# Minibinder design against a bacterial DUF493 protein

The target was a bacterial DUF493 domain-containing protein, and the sequence used may be a single domain of it. Its site spanned several β-strands, nearby loops and an adjoining helical surface, with both hydrophobic and polar side chains on offer.

Target sequence: MRRIKEFDDSLEISYPCVWQYKIIGNNADVLRDSVENVINTEKFMLSVSNKSSKGKFVSYNLAVTVESNEHRLELFDRLKKIKEVKMIL

Starting design, a 93-residue helical minibinder: DARARFAAQILDGLDLMILEQLEEGKDVEEAIIREARSLLYLFNNDSKGDVPREAVADILDRAIRAAKAEKYSHYYEELKEIAKKHGIEFEEN

All structures and effects on binding described here came from computation, not experiment. Each mutant carried one substitution in the binder and was compared with the running best, which at first was the starting design.

Mutant 1. With Pro52Glu in place, predicted binding fell. Neither residue at this binder loop position kept a steady contact with the target, so the contacts did not explain the drop. Proline restricts the backbone and may have helped shape the loop.

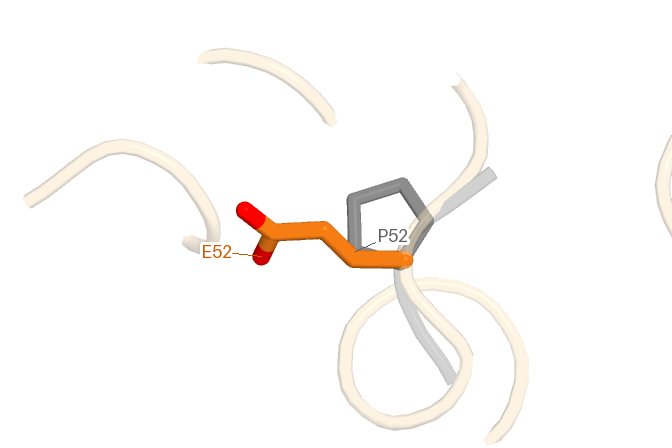
Pro52Glu, with the old side chain in gray and the new one in orange; target residues, blue in these close-ups, were too distant to be drawn. Each close-up shows one of several predicted models, with close polar atoms joined by dashes; the discussion ignores those that don't recur across predictions.

Mutant 2. Once Leu16Asp was introduced, the binder was predicted to bind as before. In helix 1, leucine had packed against target Asn50, and aspartate hydrogen-bonded to it instead. The binder's neighboring Asp15 lost its own hydrogen bond to that residue, so the exchange may have cancelled out. Leu16 was retained.

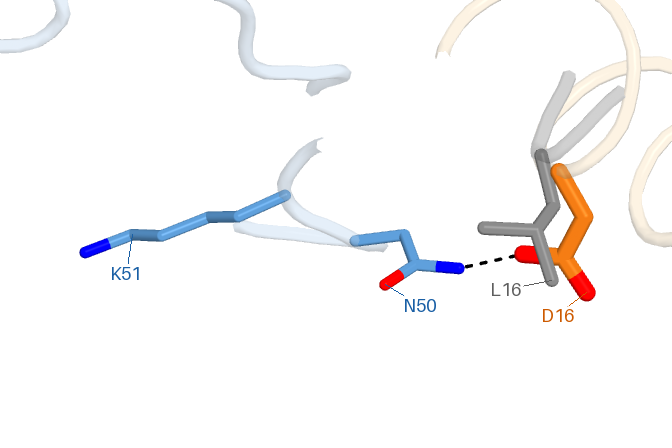
Leu16Asp with target Asn50 and Lys51.

Mutant 3. With Glu91Arg, modelled binding came out about equal to the running best. This loop glutamate near the binder's C-terminus had hydrogen-bonded to target Asn69, whereas arginine found no lasting partner. Either the bond mattered little or new contacts, such as binder His86 against target Ile4, made up for it. The substitution was not kept.

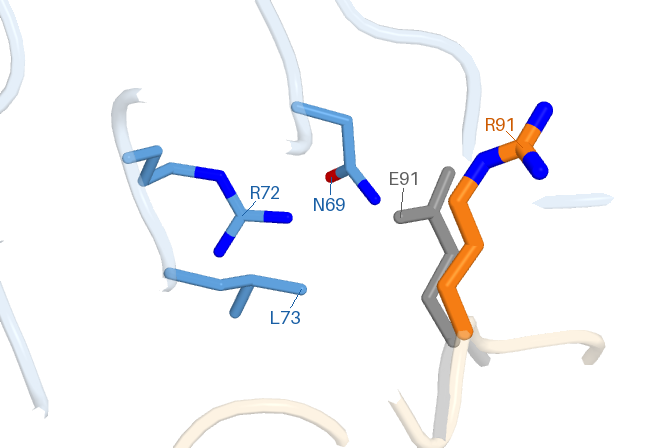
Glu91Arg with target Asn69, Arg72 and Leu73.

Mutant 4. By the model's reckoning, Asn45Asp was a far weaker binder than the running best. Neither side chain at this helix 2 position held a contact with the target. Elsewhere, binder Asp61 lost its salt bridge to target Arg72, and binder Arg65 left target Leu73. The effect seemed indirect, perhaps arising from an extra negative charge beside binder Asp46.

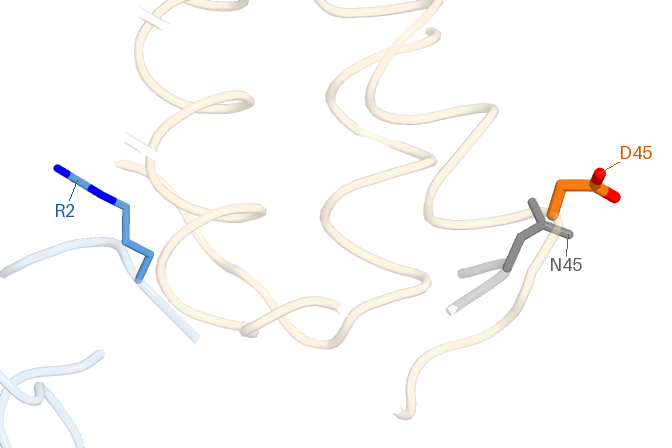
Asn45Asp with target Arg2.

Mutant 5. When Leu14Phe was put into the binder, predicted affinity rose. Leucine in helix 1 had packed against target Leu89, which phenylalanine only grazed, so direct contact did not account for the gain. The larger ring may have adjusted how the helices sat, since binder Glu23 now reached target Phe57 and binder Asp61 reached target Leu11. This mutant became the running best.

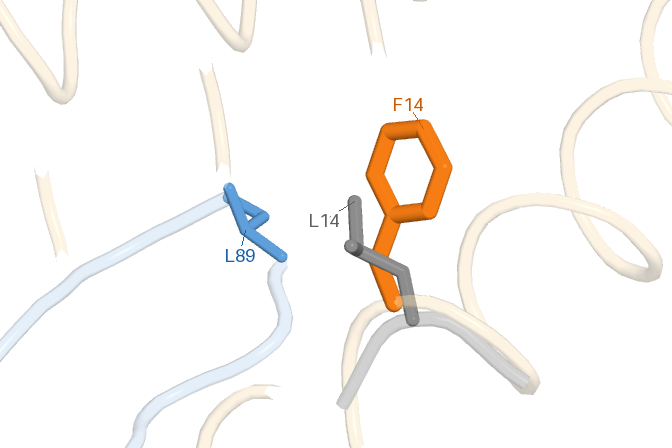
Leu14Phe with target Leu89.

Mutant 6. For Asp15Asn, computed binding was down. The helix 1 aspartate had formed a salt bridge with target Lys22 and hydrogen bonds with target Ser49, Asn50 and Ser59. Asparagine still lay against Lys22 and bonded to Ser59, but lost the rest. Because the two side chains are nearly the same shape, the result suggested that this polar patch favored a negative charge.

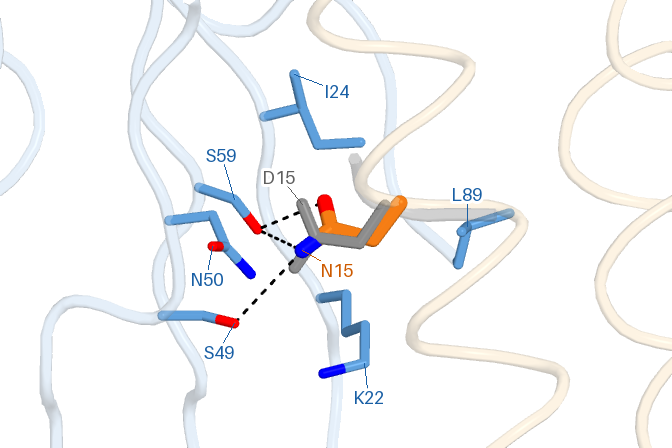
Asp15Asn with target Lys22, Ser49, Asn50 and Ser59 among the residues drawn.

Mutant 7. With Ala67Ile in place, predicted binding stayed level. Neither residue at this helix 3 position engaged the target steadily, and binder Asp61 lost its packing against target Leu11 at no evident cost. The extra bulk appeared to be tolerated, but it was not carried forward.

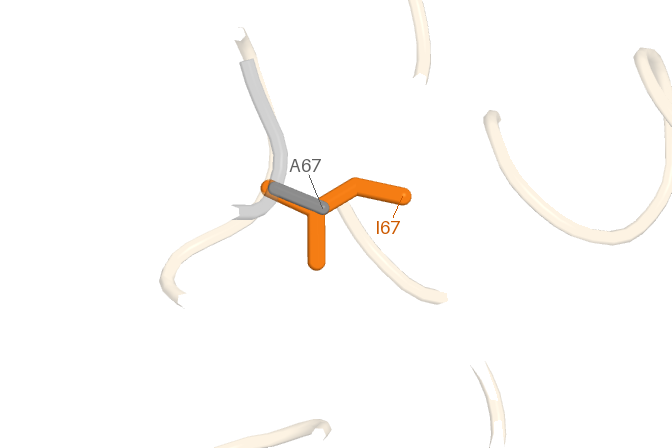
Ala67Ile, with no target residue near enough to draw.

Mutant 8. Once Asp46Asn was introduced, the binder was predicted to bind much more loosely. This loop position had no stable target contact before or after. Even so, the binder shifted, and its Asp61 moved from target Leu11 and Arg72 to target Ile4. The aspartate may have supported the loop after helix 2, although the contacts could not establish this.

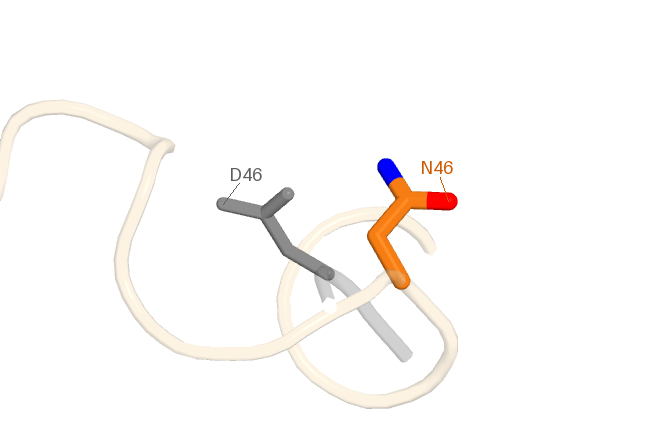
Asp46Asn, with the old binder laid onto the new pose and no target residue within drawing range.

Mutant 9. With Lys71Gln, modelled binding came out weaker than for the running best. Neither residue in the loop after helix 3 held on to the target, yet the binder sat differently. Its Ile18 left target Ile24 and Met87, and its Leu22 left target Lys86. That lost packing may have contributed, but why the substitution caused it was unclear.

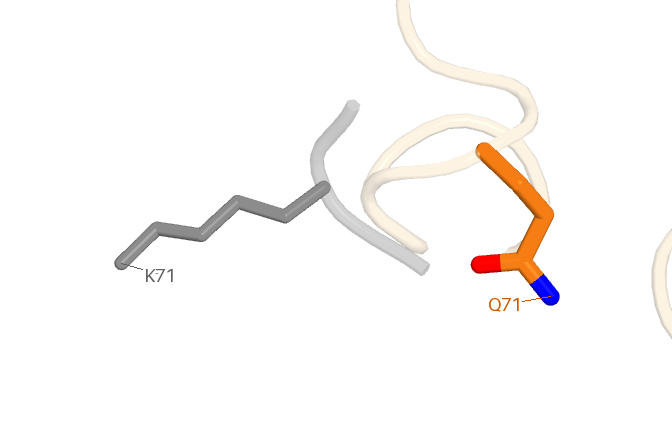
Lys71Gln, with the old binder overlaid on the new pose and no target residue close enough to show.

Mutant 10. By the model's reckoning, Ala63Phe was about as good a binder as the running best. Alanine in helix 3 had made no steady target contact, while phenylalanine packed against target Leu89, as binder Phe14 now did too. Binder Ile18, however, lost target Met87. One hydrophobic contact seemed to have been traded for another, and Ala63 stayed.

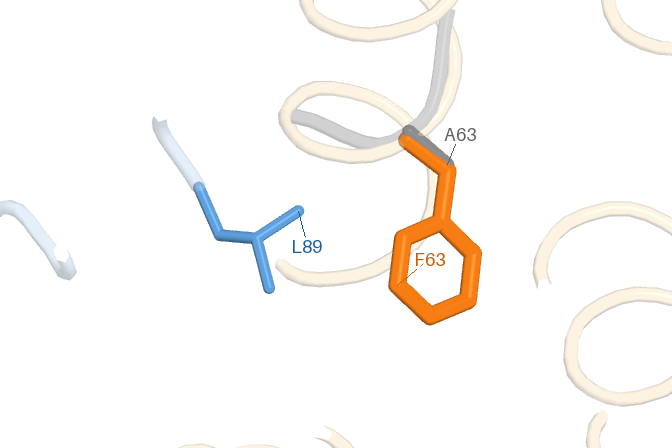
Ala63Phe with target Leu89.

Mutant 11. When Ala57Pro was put into the binder, predicted affinity fell sharply. Alanine had rested against target Ser10, whereas proline only brushed target Glu6. The binder moved, losing its packing against target Lys86 through Leu22 and against target Leu11 through Asp61. Proline cannot donate a backbone hydrogen bond and probably distorted helix 3.

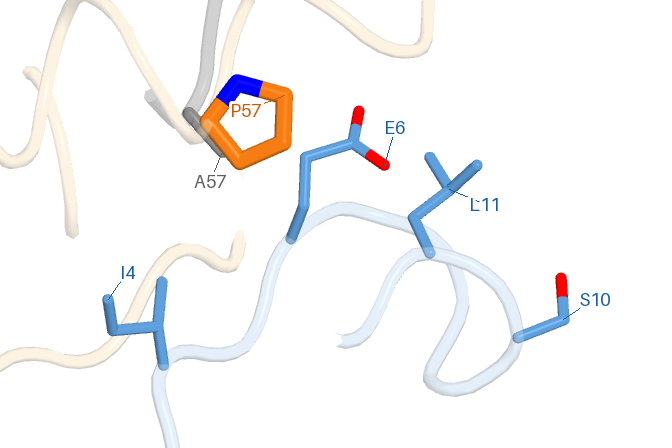
Ala57Pro with target Ile4, Glu6, Ser10 and Leu11.

Mutant 12. For Arg65Tyr, computed binding was far down. The helix 3 arginine had packed against target Leu73 and Phe76, despite lying near the like charge of target Arg72. Tyrosine lay against target Met87 instead, and the binder changed position, its Ile18 losing target Ile24 and Met87. A long, flexible side chain apparently fitted here better than a rigid ring, even with the charge repulsion.

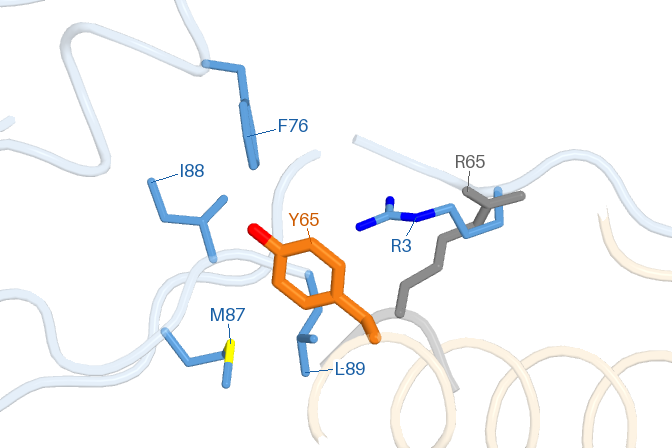
Arg65Tyr with target Phe76, Met87, Ile88 and Leu89, the old binder laid onto the new pose.

Mutant 13. With Glu54Leu in place, predicted binding fell steeply. In helix 3, glutamate had only skimmed target Ser10, and leucine only skimmed target Glu6. The losses lay elsewhere, as binder Leu11 left target Lys22 and binder Arg62 left target Trp19. The position's own contacts did not explain so large a change, though a hydrophobic residue may have been ill suited to these polar surroundings.

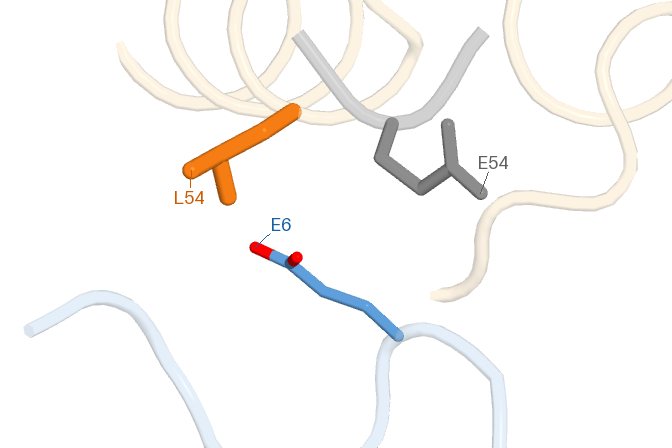
Glu54Leu with target Glu6, the old binder overlaid on the new pose.

Mutant 14. Once Leu11Val was introduced, the binder was predicted to bind more loosely. Leucine in helix 1 had packed against target Lys22, a contact the shorter valine did not keep. As the binder shifted, its Asp12 lost the salt bridge to that lysine, and its Asp15 lost hydrogen bonds to target Ser49 and Asn50. Leucine's reach may have helped hold this polar network together.

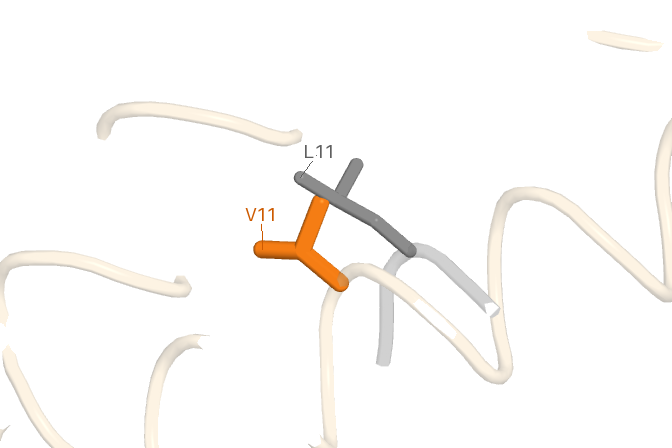
Leu11Val, with the old binder laid onto the new pose and no target residue near enough to draw.

Mutant 15. With Asp61Asn, modelled binding came out stronger than for the running best. The helix 3 aspartate had packed against target Leu11 and formed a salt bridge with target Arg72, while asparagine made no steady target contact. The binder settled differently, bringing its Phe14 onto target Leu89, its Leu19 onto target Ile24 and its Glu20 onto target Ser52, though some other contacts lapsed. Giving up the salt bridge may have let helix 1 seat better. This mutant, which also carried Phe14, became the running best.

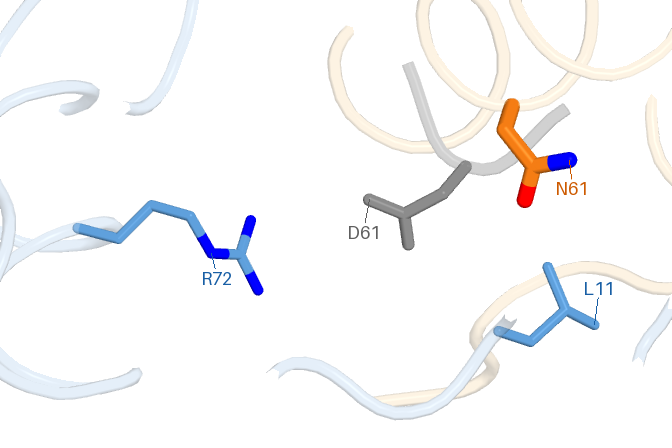
Asp61Asn with target Leu11 and Arg72.

Mutant 16. By the model's reckoning, Ile32Leu was a stronger binder than the running best. Both isomers packed against target Met87 from helix 2. With leucine, binder Val28 also reached target Lys86, and binder Glu23 hydrogen-bonded to the backbone of target Lys54, while binder Ala69 lost a backbone bond to target Lys80. Moving the side chain's branch point probably refined the fit around the methionine. This mutant became the running best.

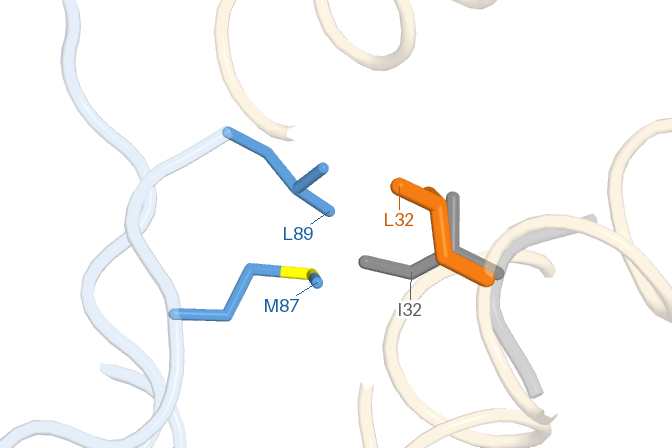
Ile32Leu with target Met87 and Leu89.

Mutant 17. When Glu89Gln was put into the binder, predicted affinity held. The loop glutamate had made only glancing contact with target Leu11, and glutamine made similarly faint contact with target Ser10 and Leu11. Charge seemed to matter little at this edge of the interface, and Glu89 was retained.

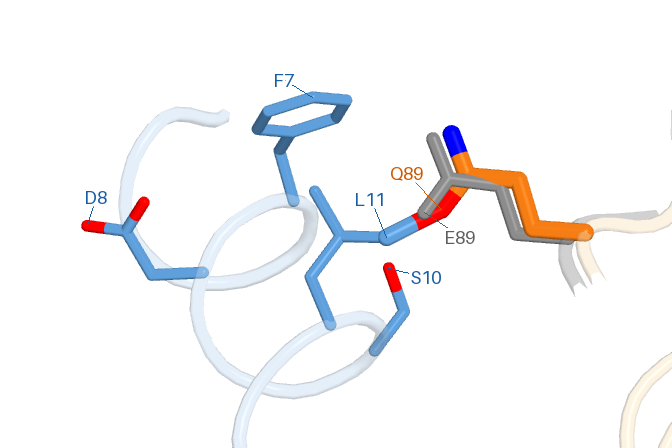
Glu89Gln with target Phe7, Asp8, Ser10 and Leu11.

Mutant 18. For Ala69Leu, computed binding was down by a wide margin. Alanine in helix 3 had packed against target Phe76, whereas leucine kept no steady target contact and the binder was displaced. There was probably too little room against the aromatic ring for the larger side chain.

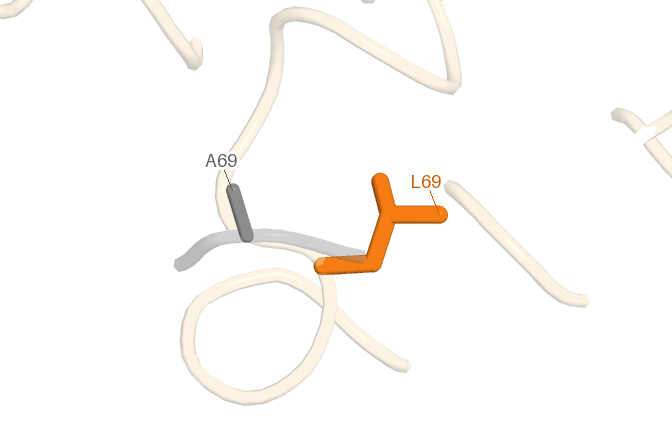
Ala69Leu, with the old binder overlaid on the new pose and no target residue within drawing range.

The best design overall was mutant 16, which combined Leu14Phe, Asp61Asn and Ile32Leu. It was predicted to bind far better than the starting design, and its interface was modelled with confidence.

Final design: DARARFAAQILDGFDLMILEQLEEGKDVEEALIREARSLLYLFNNDSKGDVPREAVADILNRAIRAAKAEKYSHYYEELKEIAKKHGIEFEEN

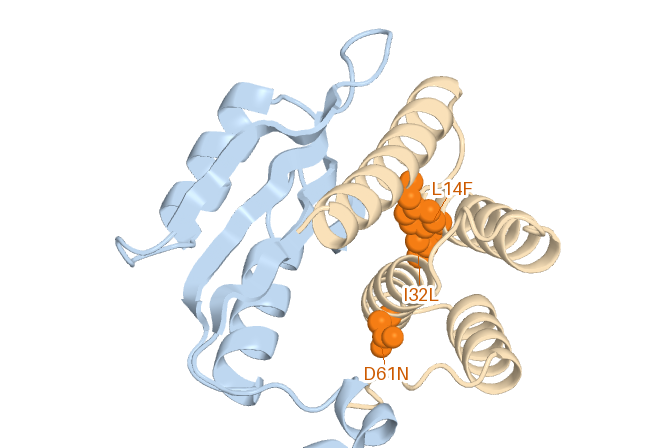
The final complex, with the target in pale blue, the binder in pale orange and the side chains that differ from the start as orange spheres.

Taken together, the predictions favored a binder whose first helix paired acidic and hydrophobic side chains with the target's strands. Target Lys22 called for a carboxylate at binder position 15, with binder Asp12 and the full length of binder Leu11 alongside. Binder Ile18, Leu19 and Leu22 covered target Ile24 and Phe57, and binder Glu20 and Glu23 hydrogen-bonded to the target loop from Ser52 to Lys56, although none of these positions was varied. Around target Met87 and Leu89, the preferred binder residues were phenylalanine at 14 and leucine at 32.

In binder helix 3, the predictions favored neutral asparagine at 61, arginine over tyrosine at 65 and a small residue at 69 against target Phe76. Binder Arg62, also untested, bonded to the backbone of target Gln20 and Leu89. The changes to avoid were neutralizing position 15, shortening 11, placing proline at 57 and adding bulk at 69. The predictions also favored keeping binder Asn45, Asp46, Pro52, Glu54 and Lys71, where the substitutions tried were costly even though these residues had little or no contact with the target.